# Side-chain replacements in a minibinder against ureidoglycolate lyase

The target was ureidoglycolate lyase from Pseudomonadota.

Target sequence: MAKTLDIPIQAATEDIVRPYGTLLGKPFAGPASNAYGSPGSDFWSEHIFSPGQDGKTEILWVAYRNNDPVVTSLEAHLLTEQAVVPLDGEIVQVLALTGTDGLPDLSTLSAFRFGPGMGVCMNSRTWHATRSASATCLMLTRQSTTLDLVQHLVQGDKPVESAIQAISPIRLLLDEPGDKPL

Starting binder sequence: MLSEEEKEEIREAFEEEMEELEEELEIAIKAYRNDKDNEEAYEPFEEAVRIIFEAYSEYQAAMR

Here is the predicted structure of the unmutated complex.
């Protein structure tokens, strides 16, 4: 079947992102055991990142330039959460939960737009793909997961810290075609 | 509808289960990496992955 499912791109809010992970870039909500405000600065904890058991957290710089609105595969990281926050430009993050068959549950598939300063820390094993006309992102992940993916991409080794799954094609719906990137 | 206490119990049980499953996955990953030319070494890894996704799916359903 060549039928393509159309998926709207949504603004991210804490409630609708919650099944997939933690929304990042939320405003300071006042003092707490893990937050402090002063005239000179406010700081607060949004999330405690987990690279998985015995993992080393790695900070990555990611430059995205894949603006194809058609998504034909998703990936999930088996051991680590993954945080992504645009520093420049926008991304569309496509997210799905896992179905009872262990594959992406396309009935849960959602697409969220993130601009500079707003992002998501995806739960481990959340199925995802990223689209962007041009964006530079800060990413946190597990060091060994990065090495595993690079070995897969360069040498053709099977990935063992990530799963990659072909899906029936979906199409991201752009607000207006032509002069607006994803 | 689950109470916050019930959700916390389910979360804690899930986290404990996942620690065990991730240990098994790490073992399977290490075994495969040590014998990459052996296709049979990949099967325990695939099984460990299936088990993890099944556990995660059950957790997601329970927490809805």
């Amino acid at each position: 079947m060549a039928k393509t499912l159309d998926i709207p791109i949504q603004a991210a809010t804490e409630d609708i992102v919650r099944p997939y992970g933690t929304l990042l870039g939320k405003p300071f909500a006042g003092p707490a055991s893990n937050a402090y405000g002063s005239p000179g600065s406010d700081f607060w904890s949004e999330h405690i990142f987990s690279p998985g058991q015995d993992g080393k957290t790695e900070i990555l710089w990611v430059a995205y330039r894949n603006n194809d609105p058609v998504v034909t595969s998703l990936e999930a990281h088996l051991l680590t959460e993954q945080a992504v926050v645009p520093l420049d430009g926008e991304i569309v993050q496509v997210l799905a939960l896992t179905g009872t068959d262990g594959l992406p549950d396309l009935s849960t598939l959602s697409a969220f737009r993130f601009g500079p300063g707003m992002g998501v820390c995806m739960n481990s094993r959340t199925w995802h793909a990223t689209r962007s006309a041009s964006a530079t992102c800060l990413m946190l992940t597990r060091q060994s997961t990065t090495l595993d993916l690079v070995q897969h991409l360069v040498q053709g080794d099977k990935p063992v810290e990530s799963a990659i799954q072909a899906i029936s094609p979906i199409r991201l719906l752009l607000d207006e075609p032509g002069d607006k990137p994803l | 509808m689950l109470s916050e206490e019930e959700k916390e119990e389910i979360r804690e049980a899930f986290e404990e289960e996942m620690e065990e499953l991730e240990e098994e996955l790490e073992i399977a990953i290490k075994a495969y990496r040590n014998d990459k030319d052996n296709e049979e070494a990949y099967e325990p890894f695939e099984e460990a992955v299936r088990i993890i996704f099944e556990a995660y799916s059950e957790y997601q359903a329970a927490m809805r």

All structures were computed, and every statement about binding is a prediction from a modelled interface, not a measurement.

## Glutamate in place of Ser57

Glutamate in place of Ser57, on the binder's second helix, weakened predicted binding. The serine had lain against target Thr98 and hydrogen-bonded to the backbone of Thr98 and Gly99. The mutant could not be placed reliably on the target, perhaps because a longer, charged side chain did not fit beside this loop.

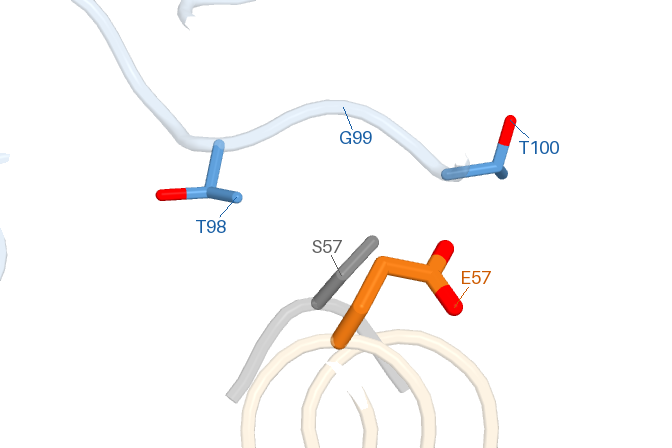
Glutamate in place of Ser57 near target Thr98, Gly99 and Thr100, with the old side chain gray, the new one orange and target residues blue. Each close-up shows one of several predicted models, with close polar atoms joined by dashes; the text follows the consensus of the predictions, so the two can differ.

## Phenylalanine in place of Leu25

With phenylalanine in place of Leu25, on the first helix, the mutant ranked far lower. Leucine had made a nonpolar contact with target Leu79, whereas the mutant yielded no dependable binding arrangement. The rigid ring may have been too bulky here.

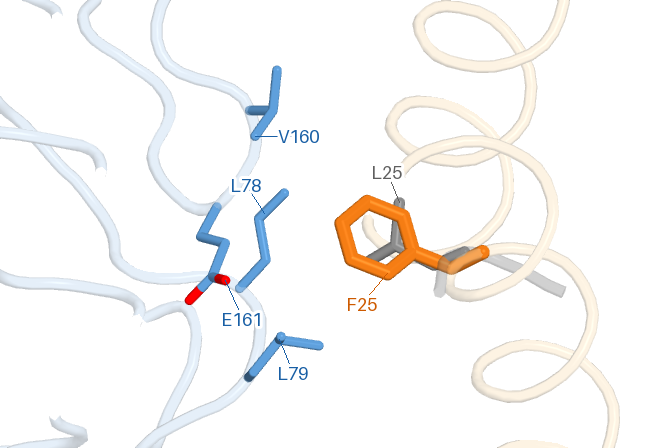
Phenylalanine in place of Leu25, with target Leu78, Leu79, Val160 and Glu161.

## Arginine in place of Gln60

Arginine in place of Gln60, late in the second helix, was predicted to be deleterious. Glutamine had rested against target Leu97 and hydrogen-bonded to the Thr98 backbone. The mutant's position on the target was uncertain, so a poorer fit of the longer, charged arginine was only a possible explanation.

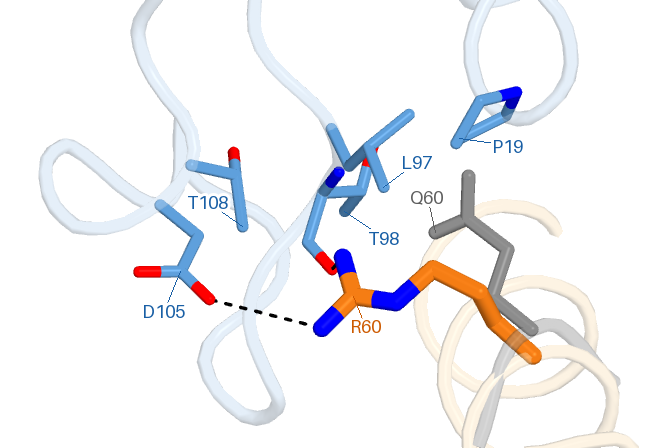
Arginine in place of Gln60, with target Leu97, Thr98, Asp105 and Thr108.

## Glycine in place of Ser57

Predicted binding was much stronger with glycine in place of Ser57. The serine's hydrogen bonds disappeared, and glycine only grazed target Thr98, Gly99 and Thr100. Binder Glu58 gained contact with Thr100, while binder Tyr56 lost contact with target Arg125. Removing the side chain probably let the helix settle against the loop, outweighing the lost bonds. This mutant became the incumbent.

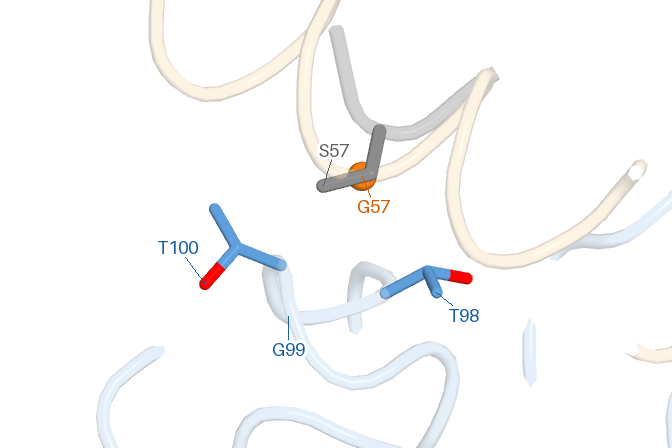
Glycine in place of Ser57, with target Thr98, Gly99 and Thr100.

## Glutamine in place of Val49

Glutamine in place of Val49, midway along the second helix, raised predicted affinity. Both residues lay against target Leu78, but binder Tyr42 now reached target Val160, and binder Tyr56 regained target Arg125. Glutamine, more flexible and more favorable to helices than valine, may have improved the seating of the whole helix. The replacement joined Gly57 in the incumbent.

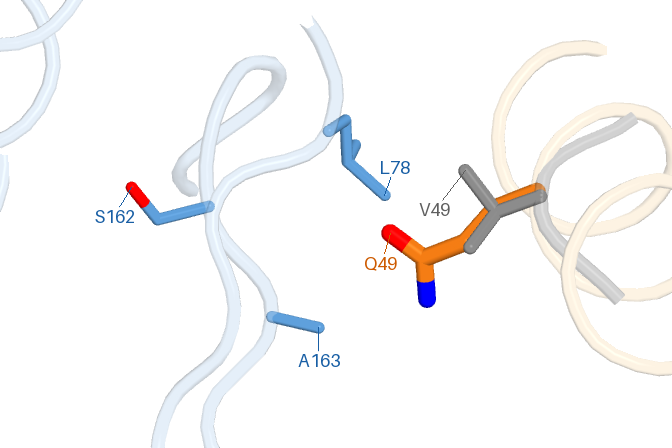
Glutamine in place of Val49, with target Leu78, Ser162 and Ala163.

## Lysine in place of Tyr56

Lysine in place of Tyr56, on the second helix, was predicted to be neutral and was not retained. It kept the tyrosine's contact with target Arg125 and added a hydrogen bond to the target's Ser124 backbone. That bond may have been offset by placing a positive charge near arginine.

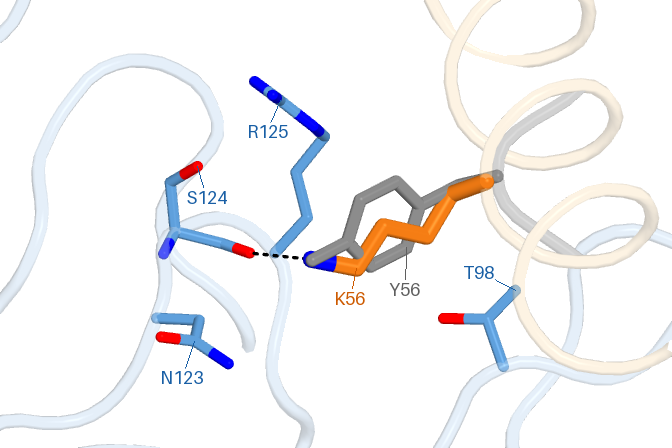
Lysine in place of Tyr56, with target Thr98, Asn123, Ser124 and Arg125.

## Arginine in place of Glu58

The mutant with arginine in place of Glu58 ranked about level with the incumbent, which stood. Glutamate had leaned on target Thr100 from the second helix, and arginine merely brushed it. Neither that contact nor the sign of the charge appeared important.

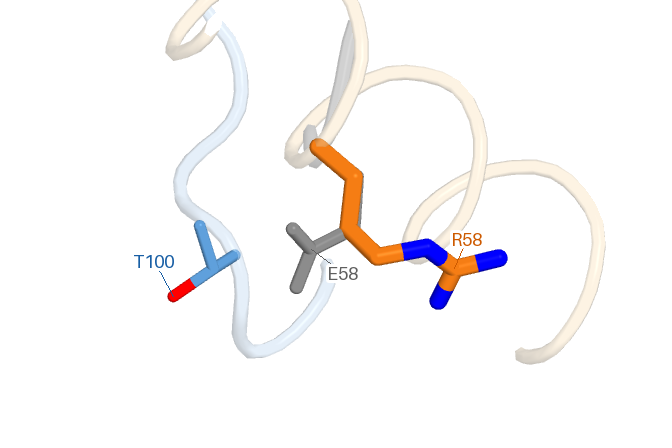
Arginine in place of Glu58, with target Thr100.

## Glutamate in place of Lys36

Predicted affinity was far lower with glutamate in place of Lys36, in the loop between the binder's helices. Lysine had formed a salt bridge with target Asp157; glutamate made no lasting contact and was probably repelled. Binder Arg33 also stopped resting against target Glu161, and binder Tyr42 lost target Pro159 and Val160. Gains along the first helix, including a salt bridge from Glu26 to target Arg142, did not compensate.

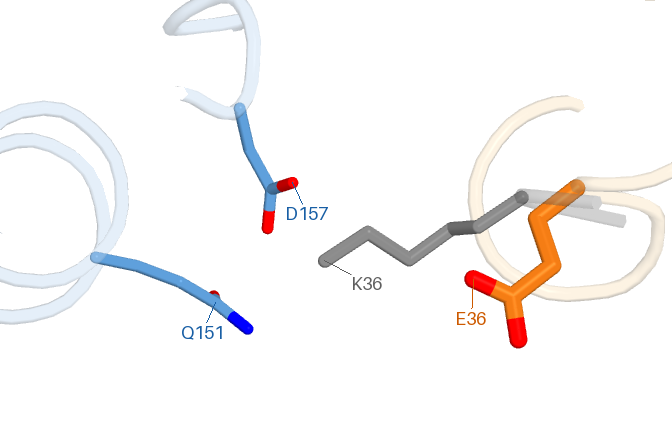
Glutamate in place of Lys36, with target Gln151 and Asp157.

## Tryptophan in place of Gln49

Tryptophan in place of Gln49 ranked lower than the incumbent. It kept the contact with target Leu78 and extended to Trp127 and Ala163, while binder Glu39 gained a salt bridge with target Lys158. Binder Phe53, however, lost its contact with Ala163, suggesting that the large indole competed for space with its neighbor one turn along the helix.

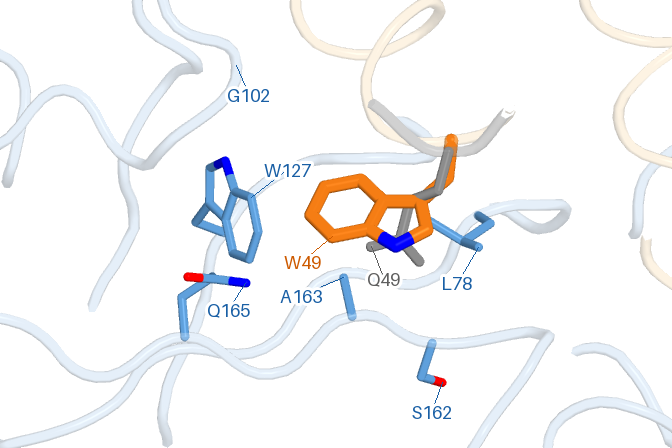
Tryptophan in place of Gln49, with target Leu78, Trp127, Ser162 and Ala163.

## Glutamine in place of Gly57

Glutamine in place of Gly57 was predicted to be strongly deleterious. It pressed against target Thr98, Gly99 and Thr100, which glycine had only skimmed, but binder Glu58 lost Thr100 and binder Arg33 no longer rested against target Glu161. Together with the serine and glutamate results, this suggested that a side chain here obstructed the helix's approach to the loop.

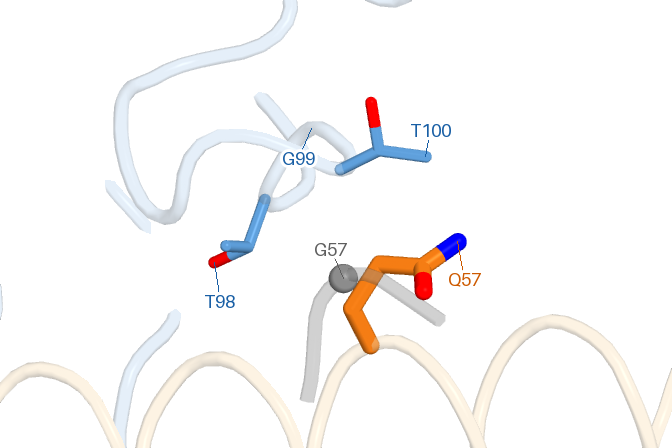
Glutamine in place of Gly57, with target Thr98, Gly99 and Thr100.

## Leucine in place of Phe45

Predicted binding was essentially unchanged by leucine in place of Phe45, on the second helix, and the incumbent stayed. Phenylalanine had spanned target Leu78 and Val160; leucine reached only Val160, and binder Arg33 lost its salt bridges to target Asp148 and Glu161. New contacts from binder Met18, Glu22 and Leu25 to target Arg125, Leu79 and Leu78, respectively, may have balanced these losses.

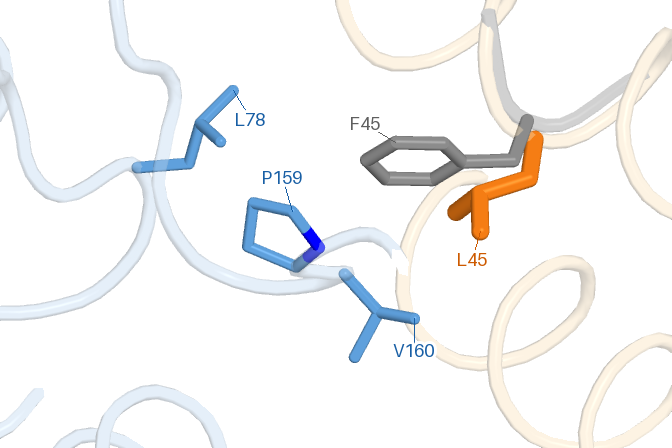
Leucine in place of Phe45, with target Leu78, Pro159 and Val160.

## Tryptophan in place of Phe45

With tryptophan in place of Phe45, the ranking hardly moved, so phenylalanine remained. The indole preserved contact with target Leu78 and Val160 and hydrogen-bonded to the Val160 backbone, while binder Tyr32 gained target Lys158. The site apparently had room for a larger ring, although the added contacts brought no predicted advantage.

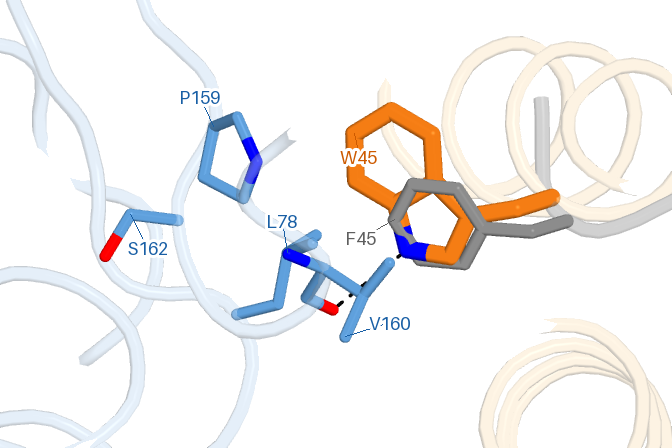
Tryptophan in place of Phe45, with target Leu78, Pro159, Val160 and Ser162.

## Aspartate in place of Glu22

Aspartate in place of Glu22, on the first helix, was predicted to be beneficial and entered the incumbent. Glutamate had both lain alongside target Arg125 and formed a salt bridge with it; aspartate kept only the bridge. A shorter side chain may sacrifice less flexibility in pairing, but the contacts alone did not explain the gain.

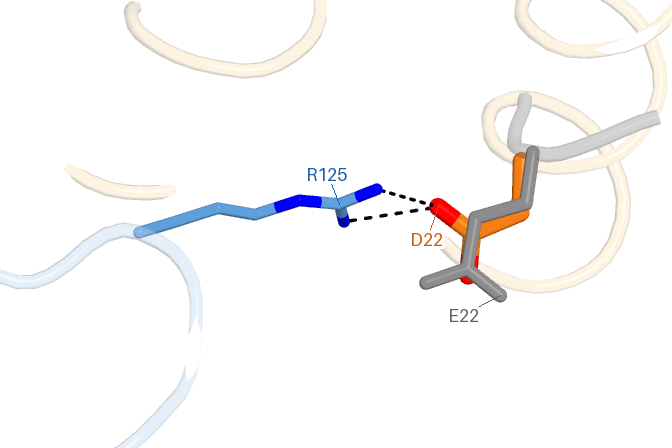
Aspartate in place of Glu22, with target Arg125.

## Lysine in place of Glu19

Lysine in place of Glu19 left predicted affinity about the same and was not carried forward. Neither residue made persistent contact with the target from this first-helix position, which probably explained why the charge reversal was tolerated.

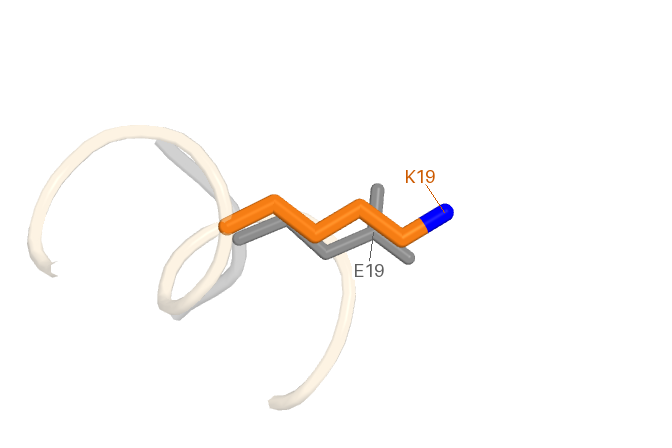
Lysine in place of Glu19, with no target residue close enough to be drawn.

## Alanine in place of Phe45

Alanine in place of Phe45 gave weaker predicted binding. It retained target Val160 but lost Leu78, and binder Ile29 lost target Leu79. Binder Leu25 reached Leu78, and binder Gln49 hydrogen-bonded to the target backbone at Val160 and Ser162, without making up the difference. Because leucine at position 45 had given up Leu78 without penalty, insufficient nonpolar bulk was the likelier cause.

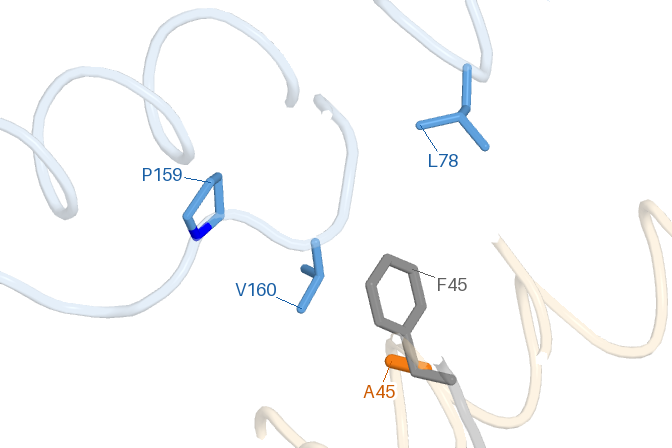
Alanine in place of Phe45, with target Leu78, Pro159 and Val160.

## Arginine in place of Glu23

Arginine in place of Glu23 was predicted to be neutral, leaving the incumbent unchanged. Although adjacent to binder Asp22 on the first helix, this position did not engage the target consistently with either side chain, so its charge seemed to matter little.

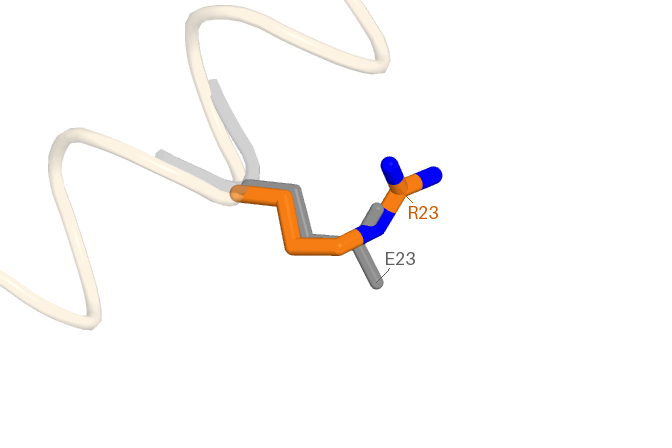
Arginine in place of Glu23, with no target residue close enough to be drawn.

## Isoleucine in place of Phe53

Isoleucine in place of Phe53, on the second helix, ranked far lower. The ring had nestled among target Ala76, Leu78, Thr98, Gly102, Arg125, Trp127 and Ala163, of which isoleucine reached only Gly102 and Trp127. Binder Ile29 also lost target Leu79, and binder Tyr42 lost target Pro159 and Val160, although new polar contacts formed elsewhere. The smaller, branched side chain probably left this largely nonpolar pocket underfilled.

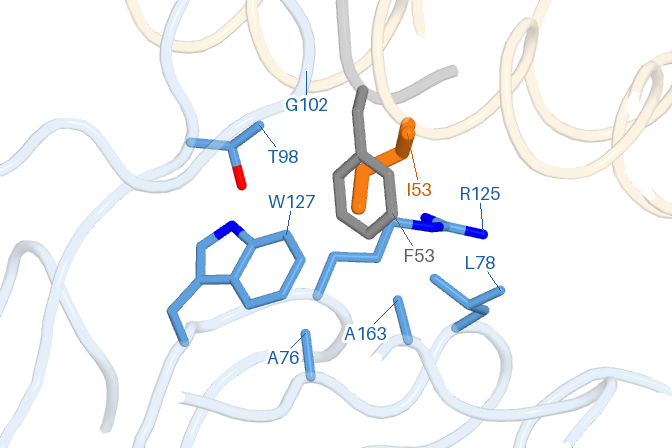
Isoleucine in place of Phe53, with target Ala76, Leu78, Thr98, Gly102, Arg125, Trp127 and Ala163.

## The resulting design and the target's preferences

The best design carried glycine in place of Ser57, glutamine in place of Val49 and aspartate in place of Glu22. It ranked far higher than the starting binder, and its interface was predicted with confidence.

Final binder sequence: MLSEEEKEEIREAFEEEMEELDEELEIAIKAYRNDKDNEEAYEPFEEAQRIIFEAYGEYQAAMR

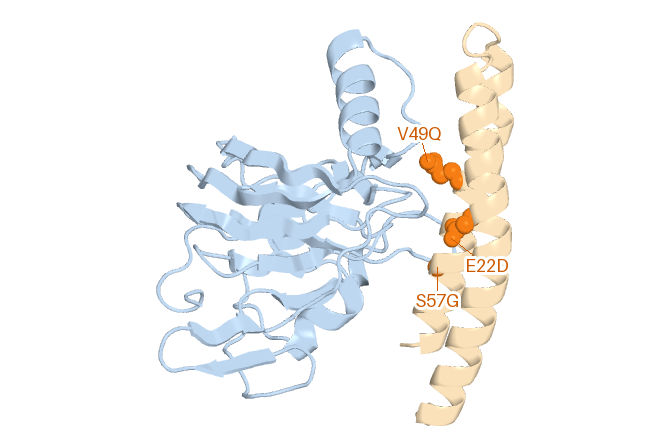
The final complex, with the target pale blue, the binder pale orange and the side chains that differ from the start as orange spheres.

The predictions favored phenylalanine at binder position 53, filling the pocket around target Leu78 and Trp127, and glycine at 57, beside the target loop from Thr98 to Thr100. Position 45 needed nonpolar bulk against target Val160, which leucine, phenylalanine and tryptophan supplied about equally. Glutamine was preferred at 49 and 60, and leucine over phenylalanine at 25. Complementary charges were favored at Lys36, facing target Asp157, and Asp22, facing target Arg125. Binder Ile29, Tyr32, Arg33, Tyr42, Ile52 and Arg64 also contacted the target but were never varied, while positions 19, 23, 56 and 58 tolerated the replacements tried.

The predictions argued against a negative charge at 36, smaller side chains such as alanine at 45 or isoleucine at 53, and added bulk such as phenylalanine at 25, tryptophan at 49, arginine at 60 or any long side chain at 57. Overall, they favored side chains sized to their sites over those that simply made more contacts.